Mutations in a minibinder designed against a Streptomyces peptidase inhibitor

The target was a family I36 peptidase inhibitor from Streptomyces.

Target sequence: MKLNLKTAVAGAAIAATAVLAASGTAAADYNACQAGKVCLFDGHDGTGDVLQLDGVDNPNVGQAWNDRAGSLWNRTDKNVCVWTDANYRGLNWIIEPGQKQELLFLYDNAVTSIEVHYGYGCGG

Starting minibinder: MDPAFEKELLEIVEKGRDRLKAGPPEEAAKDLFIDVNDALQKYGPKDNSPKGAATHRQMRQAAVEALKELAKEFDGKPAELLDLQIRQIQ

Structure prediction before any mutation:
């Protein structure tokens, strides 16, 4: 297979815009998340029960929310890294400030710890 | 966006294609995603400034487009797993 990155570049810009725009309309489902919080939802698209976390490191989201979240809204001005194991271990994914994030694939009902910081990258 | 990321992304996709053809598809898709995520963080910006965030979005979009092109080569479980990781990255 020969990868055509020119096509990727053109599509990438539109895809990023569409993700942000869709989040705006679907934000009604995300409305439970207060400004400045990191919110876990047990449904996809910001639906279901919500856990509202302060924008600080959380080494274990707790028994009630361990391996439960299906979506996340980072309403902080900091980067968020989700981790599949406690204490910032396992697989990670970075979520930018303001980003609404579907938790799919390896992260669906798998998030256990969360880092929050101004730096970039998942530290562990 | 760092040209080295584009080069490494192409190499990751080529390896992922070979693994997906060989199976098992769940492990191959997991390994592919880990390689993509590792590359995103390796070449990604070192801060969360507006310029840095824009660069990261551009890199994620490039990864999504590469994975979408790869997904066209597959049906069934491999295609489903690629769709899930594309949607995660978007």
């Amino acid at each position: 297979m020969k990868l055509n990155l020119k096509t990727a570049v053109a599509g990438a810009a539109i895809a990023a815009t569409a993700v942000l725009a869709a989040s705006g309309t679907a934000a009604a489902d995300y409305n439970a998340c207060q400004a400045g919080k990191v919110c876990l939802f047990d449904g996809h698209d910001g639906t279901g029960d919500v856990l509202q976390l302060d924008g600080v490191d959380n080494p274990n989201v707790g028994q009630a929310w361990n391996d439960r979240a299906g979506s996340l809204w980072n309403r902080t001005d900091k980067n968020v890294c989700v981790w599949t194991d406690a204490n910032y271990r396992g697989l990670n994914w970075i979520i930018e400030p303001g980003q609404k994030q579907e938790l799919l694939f390896l992260y669906d009902n798998a998030v256990t710890s969360i880092e929050v910081h101004y730096g970039y990258g998942c530290g562990g | 966006m760092d040209p080295a990321f584009e080069k490494e992304l192409l190499e990751i996709v080529e390896k992922g294609r070979d693994r997906l053809k060989a199976g098992p598809p769940e492990e191959a898709a997991k390994d592919l995603f880990i390689d993509v995520n590792d590359a995103l963080q390796k070449y990604g910006p070192k801060d969360n400034s507006p310029k840095g965030a824009a660069t990261h979005r551009q890199m994620r979009q490039a990864a999504v487009e590469a994975l979408k092109e790869l997904a066209k080569e597959f049906d069934g479980k491999p295609a489903e797993l690629l769709d899930l990781q594309i949607r995660q990255i978007q």

All structures and effects on binding described here were predicted by computer rather than measured.

The first trial combined Lys30Glu in helix 2 of the binder, Glu73Lys in helix 3 and Ile89Met in helix 4, and predicted binding was essentially unchanged. Glu30 lay against target Leu106 as the lysine had, Met89 replaced isoleucine against target Trp93, and position 73 made no lasting contact. The starting sequence remained the working design.

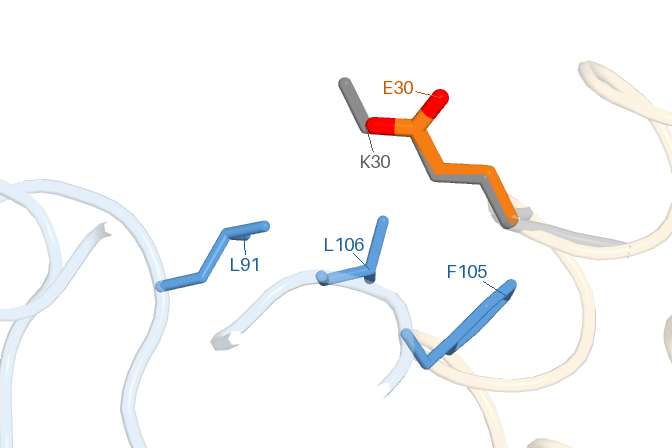
Lys30Glu near target Leu91, Phe105 and Leu106, with the old binder overlaid on the new pose, the old side chain gray, the new one orange and target residues blue. Throughout, dashed lines are the polar contacts of just the one model drawn; the discussion ignores those that don't recur across predictions.

Gly44Ala, in the loop after helix 2, was predicted to strengthen binding and was kept. The glycine had only grazed target Tyr120, whereas the alanine methyl rested against it. Binder Pro45 gained a main-chain hydrogen bond to that tyrosine, although binder His56 lost its own bond to it. The methyl probably filled a small gap and steadied the loop.

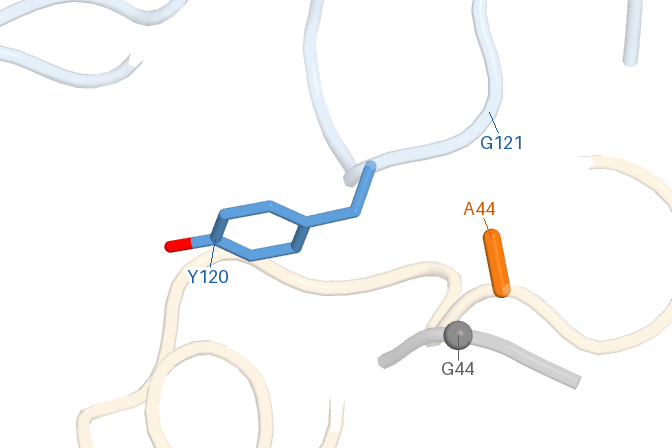
Gly44Ala beside target Tyr120 and Gly121.

With Gln41Asn in helix 2, computed binding went up, and the mutation entered the working design. The shorter amide kept the hydrogen bond to target Asn92, added contact with target Cys122, and bonded to the backbone of Cys122 instead of Gly123. Binder Asn37 also gained a hydrogen bond to the Asn92 side chain, suggesting a closer polar fit.

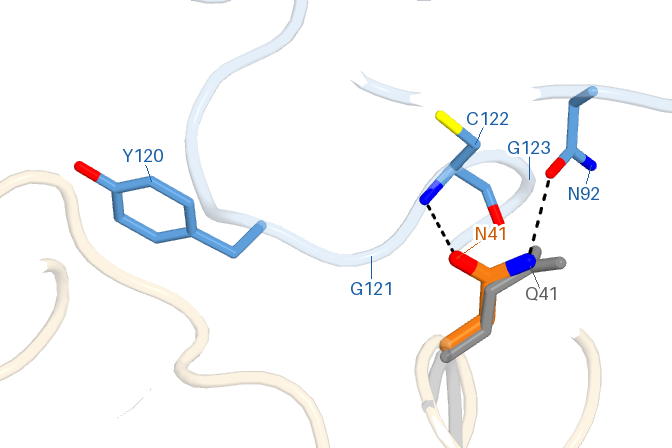
Gln41Asn with target Asn92 and Tyr120 to Gly123.

Gln88Tyr in helix 4 sharply reduced predicted binding and was discarded. The ring touched more of the target, including Trp93 and the stretch from Gln101 to Leu104, but the glutamine's hydrogen bond to the Leu104 backbone disappeared. Extra surface apparently could not compensate for leaving that polar group without its partner.

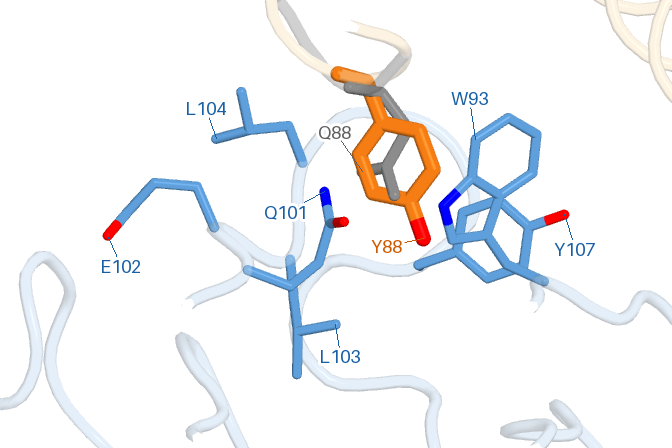
Gln88Tyr among target Trp93, Gln101 to Leu104 and Tyr107.

Ala53Arg in helix 3 made no appreciable difference to computed binding and was not retained. Arginine leaned on target Tyr120 as alanine had, and its charge found no partner.

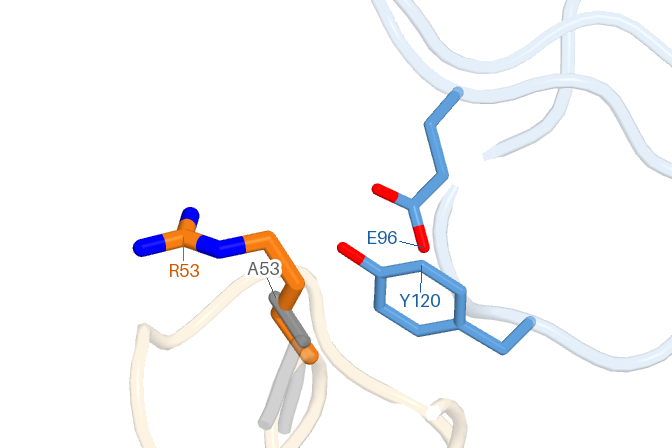
Ala53Arg near target Glu96 and Tyr120.

The next trial joined Gly52Ala in helix 3 with Gln85Met and Gln88His in helix 4. Predicted binding improved, and all three were carried forward. Ala52 turned a glancing contact with target Tyr120 into a firm one, while Met85 offered target Phe105 a less polar neighbour. His88 preserved the hydrogen bond to the target's Leu104 backbone, added one to the Glu102 backbone, and gained contact with Trp93, Leu103 and Leu104. Each change was chemically plausible, but this trial could not apportion the credit.

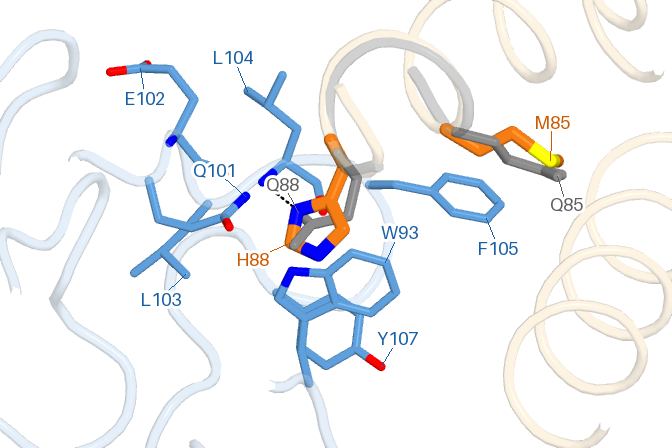
Gln88His and Gln85Met with target Trp93, Gln101 to Phe105 and Tyr107, the old binder overlaid on the new pose.

Computed binding went down with His88Asn, so histidine stayed. Asparagine still bonded to the backbone of target Leu104, but lost the bond to Glu102 and the packing against Trp93, Leu103 and Leu104. A small amide seemed to do only part of the imidazole's job.

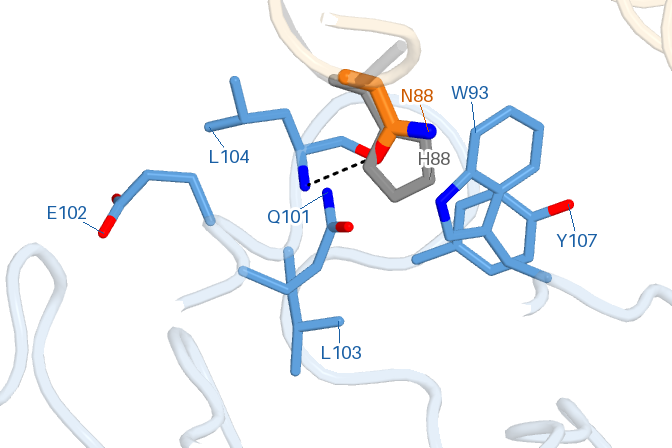
His88Asn facing target Trp93, Gln101 to Leu104 and Tyr107.

His88Arg was predicted to weaken binding severely and was rejected. Arginine bonded to target Gln101 and the Glu102 backbone, but gave up the Leu104 hydrogen bond and the Leu103 contact. Binder Ala29 and Leu81 also parted from target Phe105. The long, charged side chain probably fitted poorly and disturbed neighbouring packing.

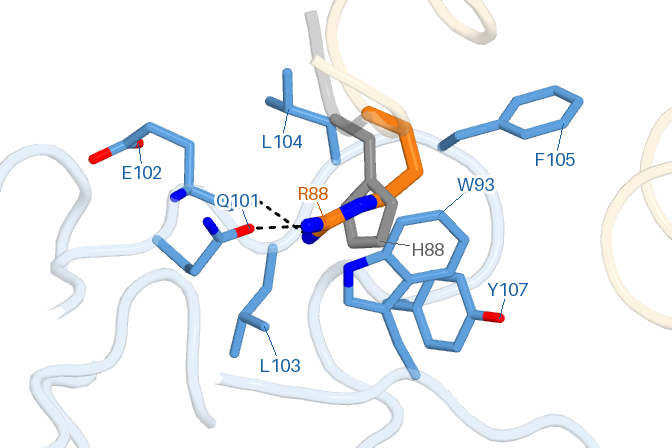
His88Arg with target Trp93, Gln101 to Phe105 and Tyr107.

Phe33Val in helix 2, Asp47Ser in the following loop and His88Tyr together lowered computed binding, and none was kept. Phe33 had spanned target Trp93, Phe105, Leu106 and Tyr107, whereas valine reached only Phe105 and Leu106. Ser47 merely brushed target Tyr118, on which the aspartate had rested, and Tyr88 lacked the hydrogen bonds to the target's Glu102 and Leu104 backbone. Any of these losses could have contributed.

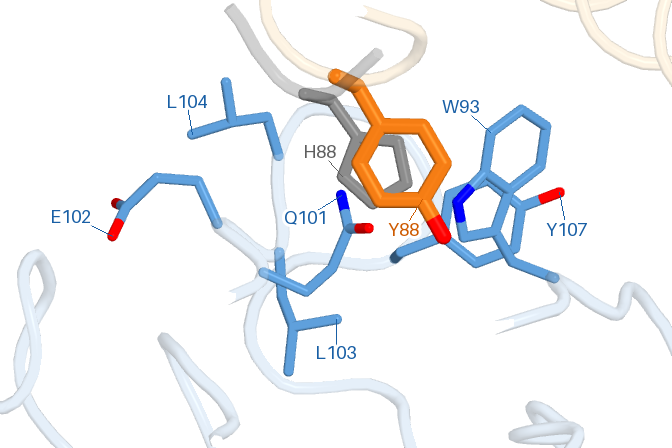
His88Tyr among target Trp93, Gln101 to Leu104 and Tyr107.

After Leu9Arg in helix 1, predicted binding stayed level and the working design stood. Neither side chain engaged the target consistently.

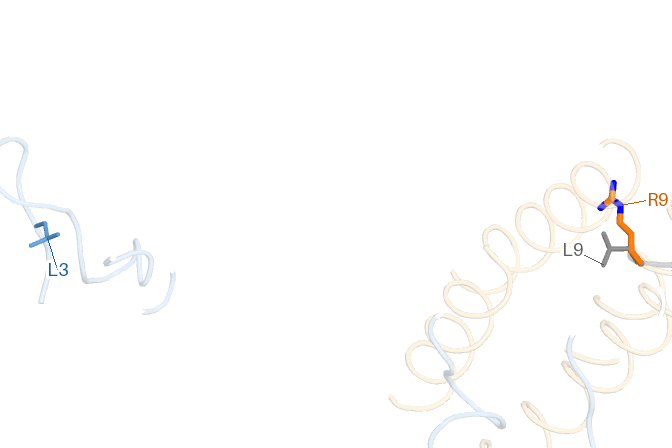
Leu9Arg and target Leu3.

Arg57Lys in helix 3 had little effect on computed binding and was not adopted. The salt bridge to target Glu96 vanished, while binder His56 regained a hydrogen bond to that glutamate. Either the bridge was worth little or the histidine compensated.

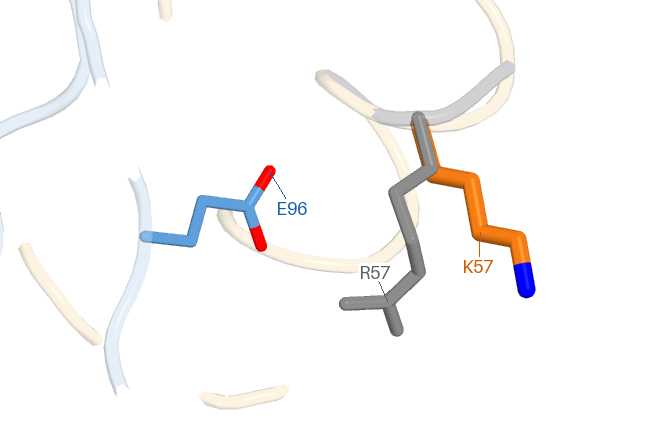
Arg57Lys and target Glu96.

Ala66Gly, also in helix 3, left predicted binding about where it was, and alanine was retained. Removing the methyl cost only a faint contact with target Leu3.

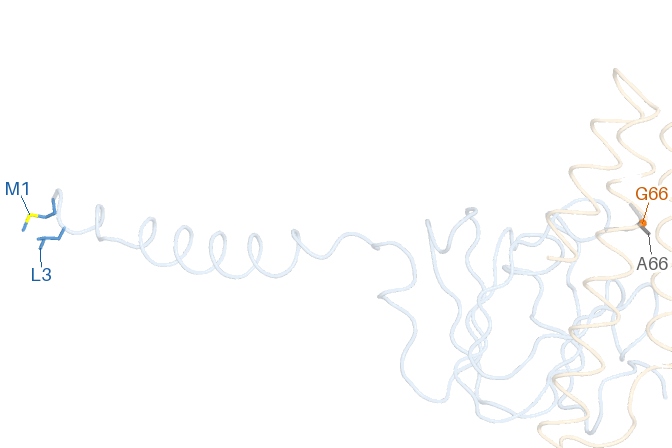
Ala66Gly near target Met1 and Leu3.

Computed binding held steady with Met85Ile, which was set aside. Isoleucine sat against target Phe105 as methionine had, suggesting that either hydrophobic shape would serve. Binder Phe33 lost contact with target Trp93 without evident cost.

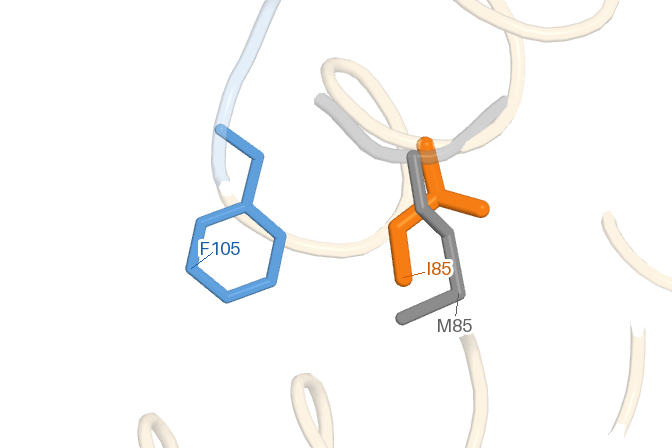
Met85Ile beside target Phe105.

A trial of Phe33Asp, the loop mutation Lys46Ile and His88Met reduced predicted binding and was dropped. Asp33 put a charge on a hydrophobic patch and no longer reached target Trp93 or Tyr107. Position 46 skimmed target Tyr118 and Gly119 both before and after. Met88 reproduced the histidine's packing, but not its hydrogen bonds to the target's Glu102 and Leu104 backbone. Positions 33 and 88 were the likelier causes, though their effects could not be separated.

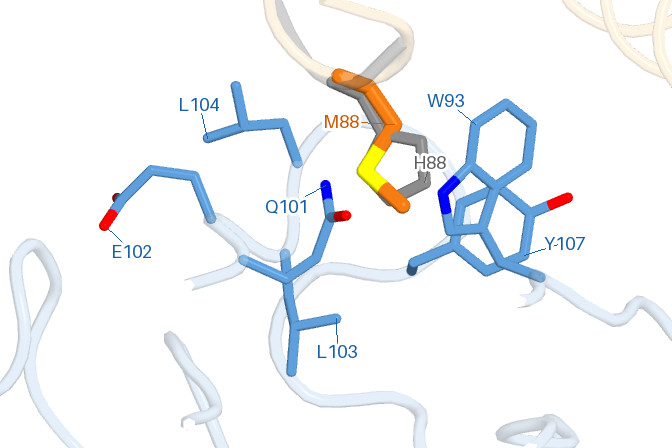
His88Met with target Trp93, Gln101 to Leu104 and Tyr107.

With Ala53Trp, computed binding fell steeply, and the mutation was rejected. The indole lay against target Asn79, Glu96 and Pro97 instead of Tyr120, and the binder shifted, breaking the hydrogen bonds from its Asn37 and Asn41 to the side chain of target Asn92. Because flexible arginine had been tolerated here, rigid bulk was the probable problem.

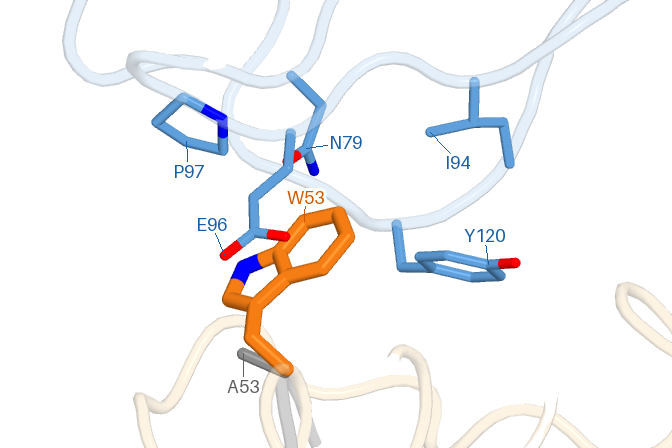
Ala53Trp with target Asn79, Ile94, Glu96, Pro97 and Tyr120.

Ala44Tyr was predicted to weaken binding, so alanine remained. The tyrosine still met target Tyr120, but the binder moved, and its Pro45 lost both packing and the main-chain hydrogen bond to that residue. There appeared to be room for a methyl but not a ring.

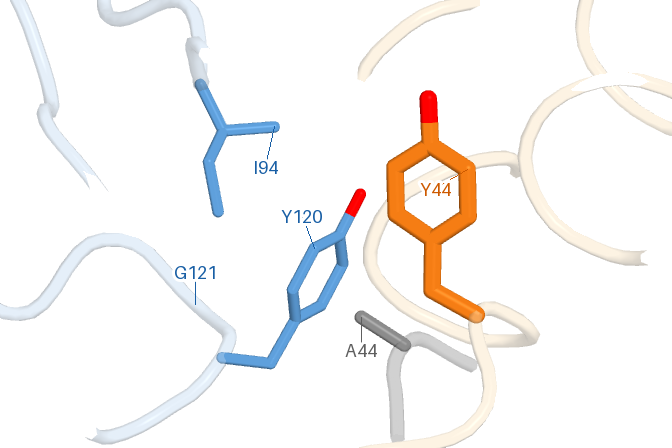
Ala44Tyr near target Ile94, Tyr120 and Gly121.

Ala66Trp brought no real change in predicted binding and was not kept. Despite its size, tryptophan found no stable contact to replace the alanine's light touch on target Leu3. Like glycine before it, it suggested that this position lay outside the effective interface.

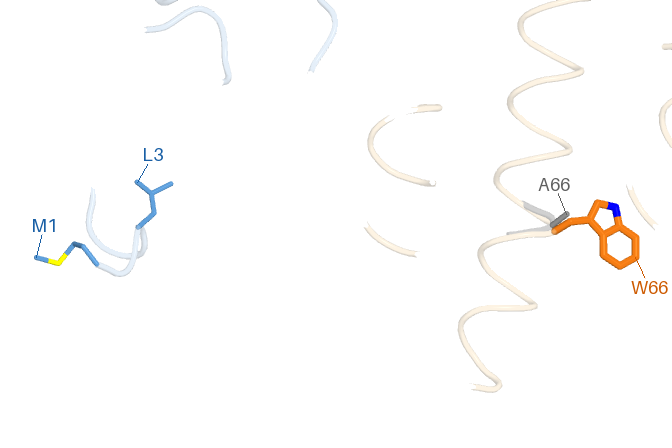
Ala66Trp near target Met1 and Leu3.

For Asn48Asp, in the loop before helix 3, computed binding was much the same, and the working design was left alone. Aspartate stayed against target Tyr118 but lost the hydrogen bonds to target Asn79 and the Gly119 backbone. The contacts did not explain why this cost so little.

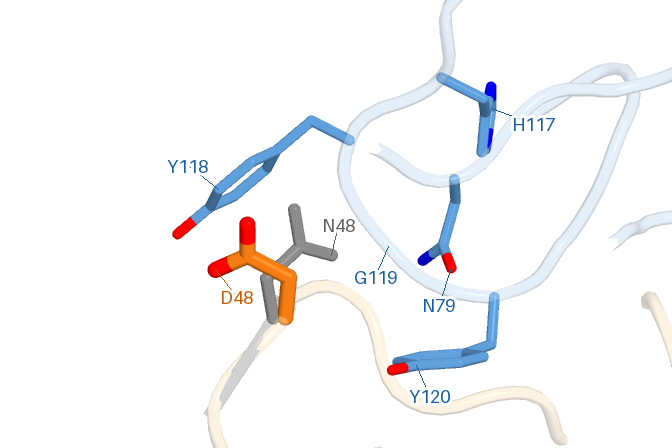
Asn48Asp with target Asn79 and His117 to Tyr120.

The best design overall carried Gln41Asn, Gly44Ala, Gly52Ala, Gln85Met and Gln88His. Its predicted binding was greatly improved over the start, and its interface was modelled with confidence.

Final minibinder: MDPAFEKELLEIVEKGRDRLKAGPPEEAAKDLFIDVNDALNKYAPKDNSPKAAATHRQMRQAAVEALKELAKEFDGKPAELLDLMIRHIQ

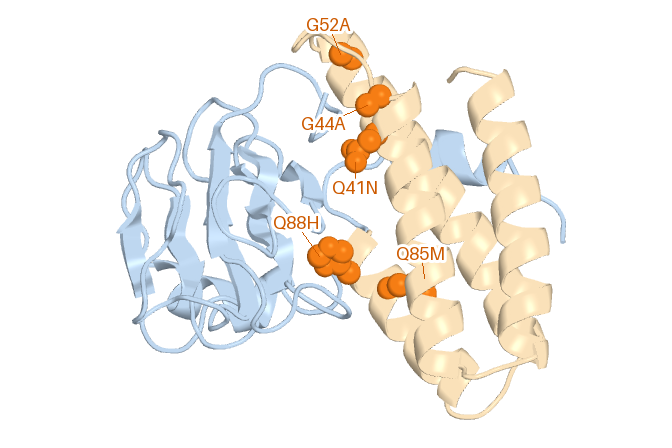
The final complex, with the target pale blue, the binder pale orange and side chains that differ from the start as orange spheres.

The predictions favored a binder that covered the target's Trp93 and Leu103 to Tyr107 with hydrophobic side chains while satisfying the nearby backbone. Histidine did both at binder position 88, where asparagine, arginine and tyrosine were all predicted to bind less well. Methionine or isoleucine suited position 85, and phenylalanine seemed preferable at 33, although it was only replaced alongside other mutations. Asparagines at binder positions 37 and 41 supplied hydrogen bonds to target Asn92, with the shorter amide favored over glutamine at 41. Around target Tyr120, the models favored small side chains, with alanine at binder positions 44 and 53 and possibly 52, while large rings at 44 or 53 displaced the binder and were best avoided. The substitutions tried at binder positions 9, 48, 57 and 66 mattered little to predicted binding.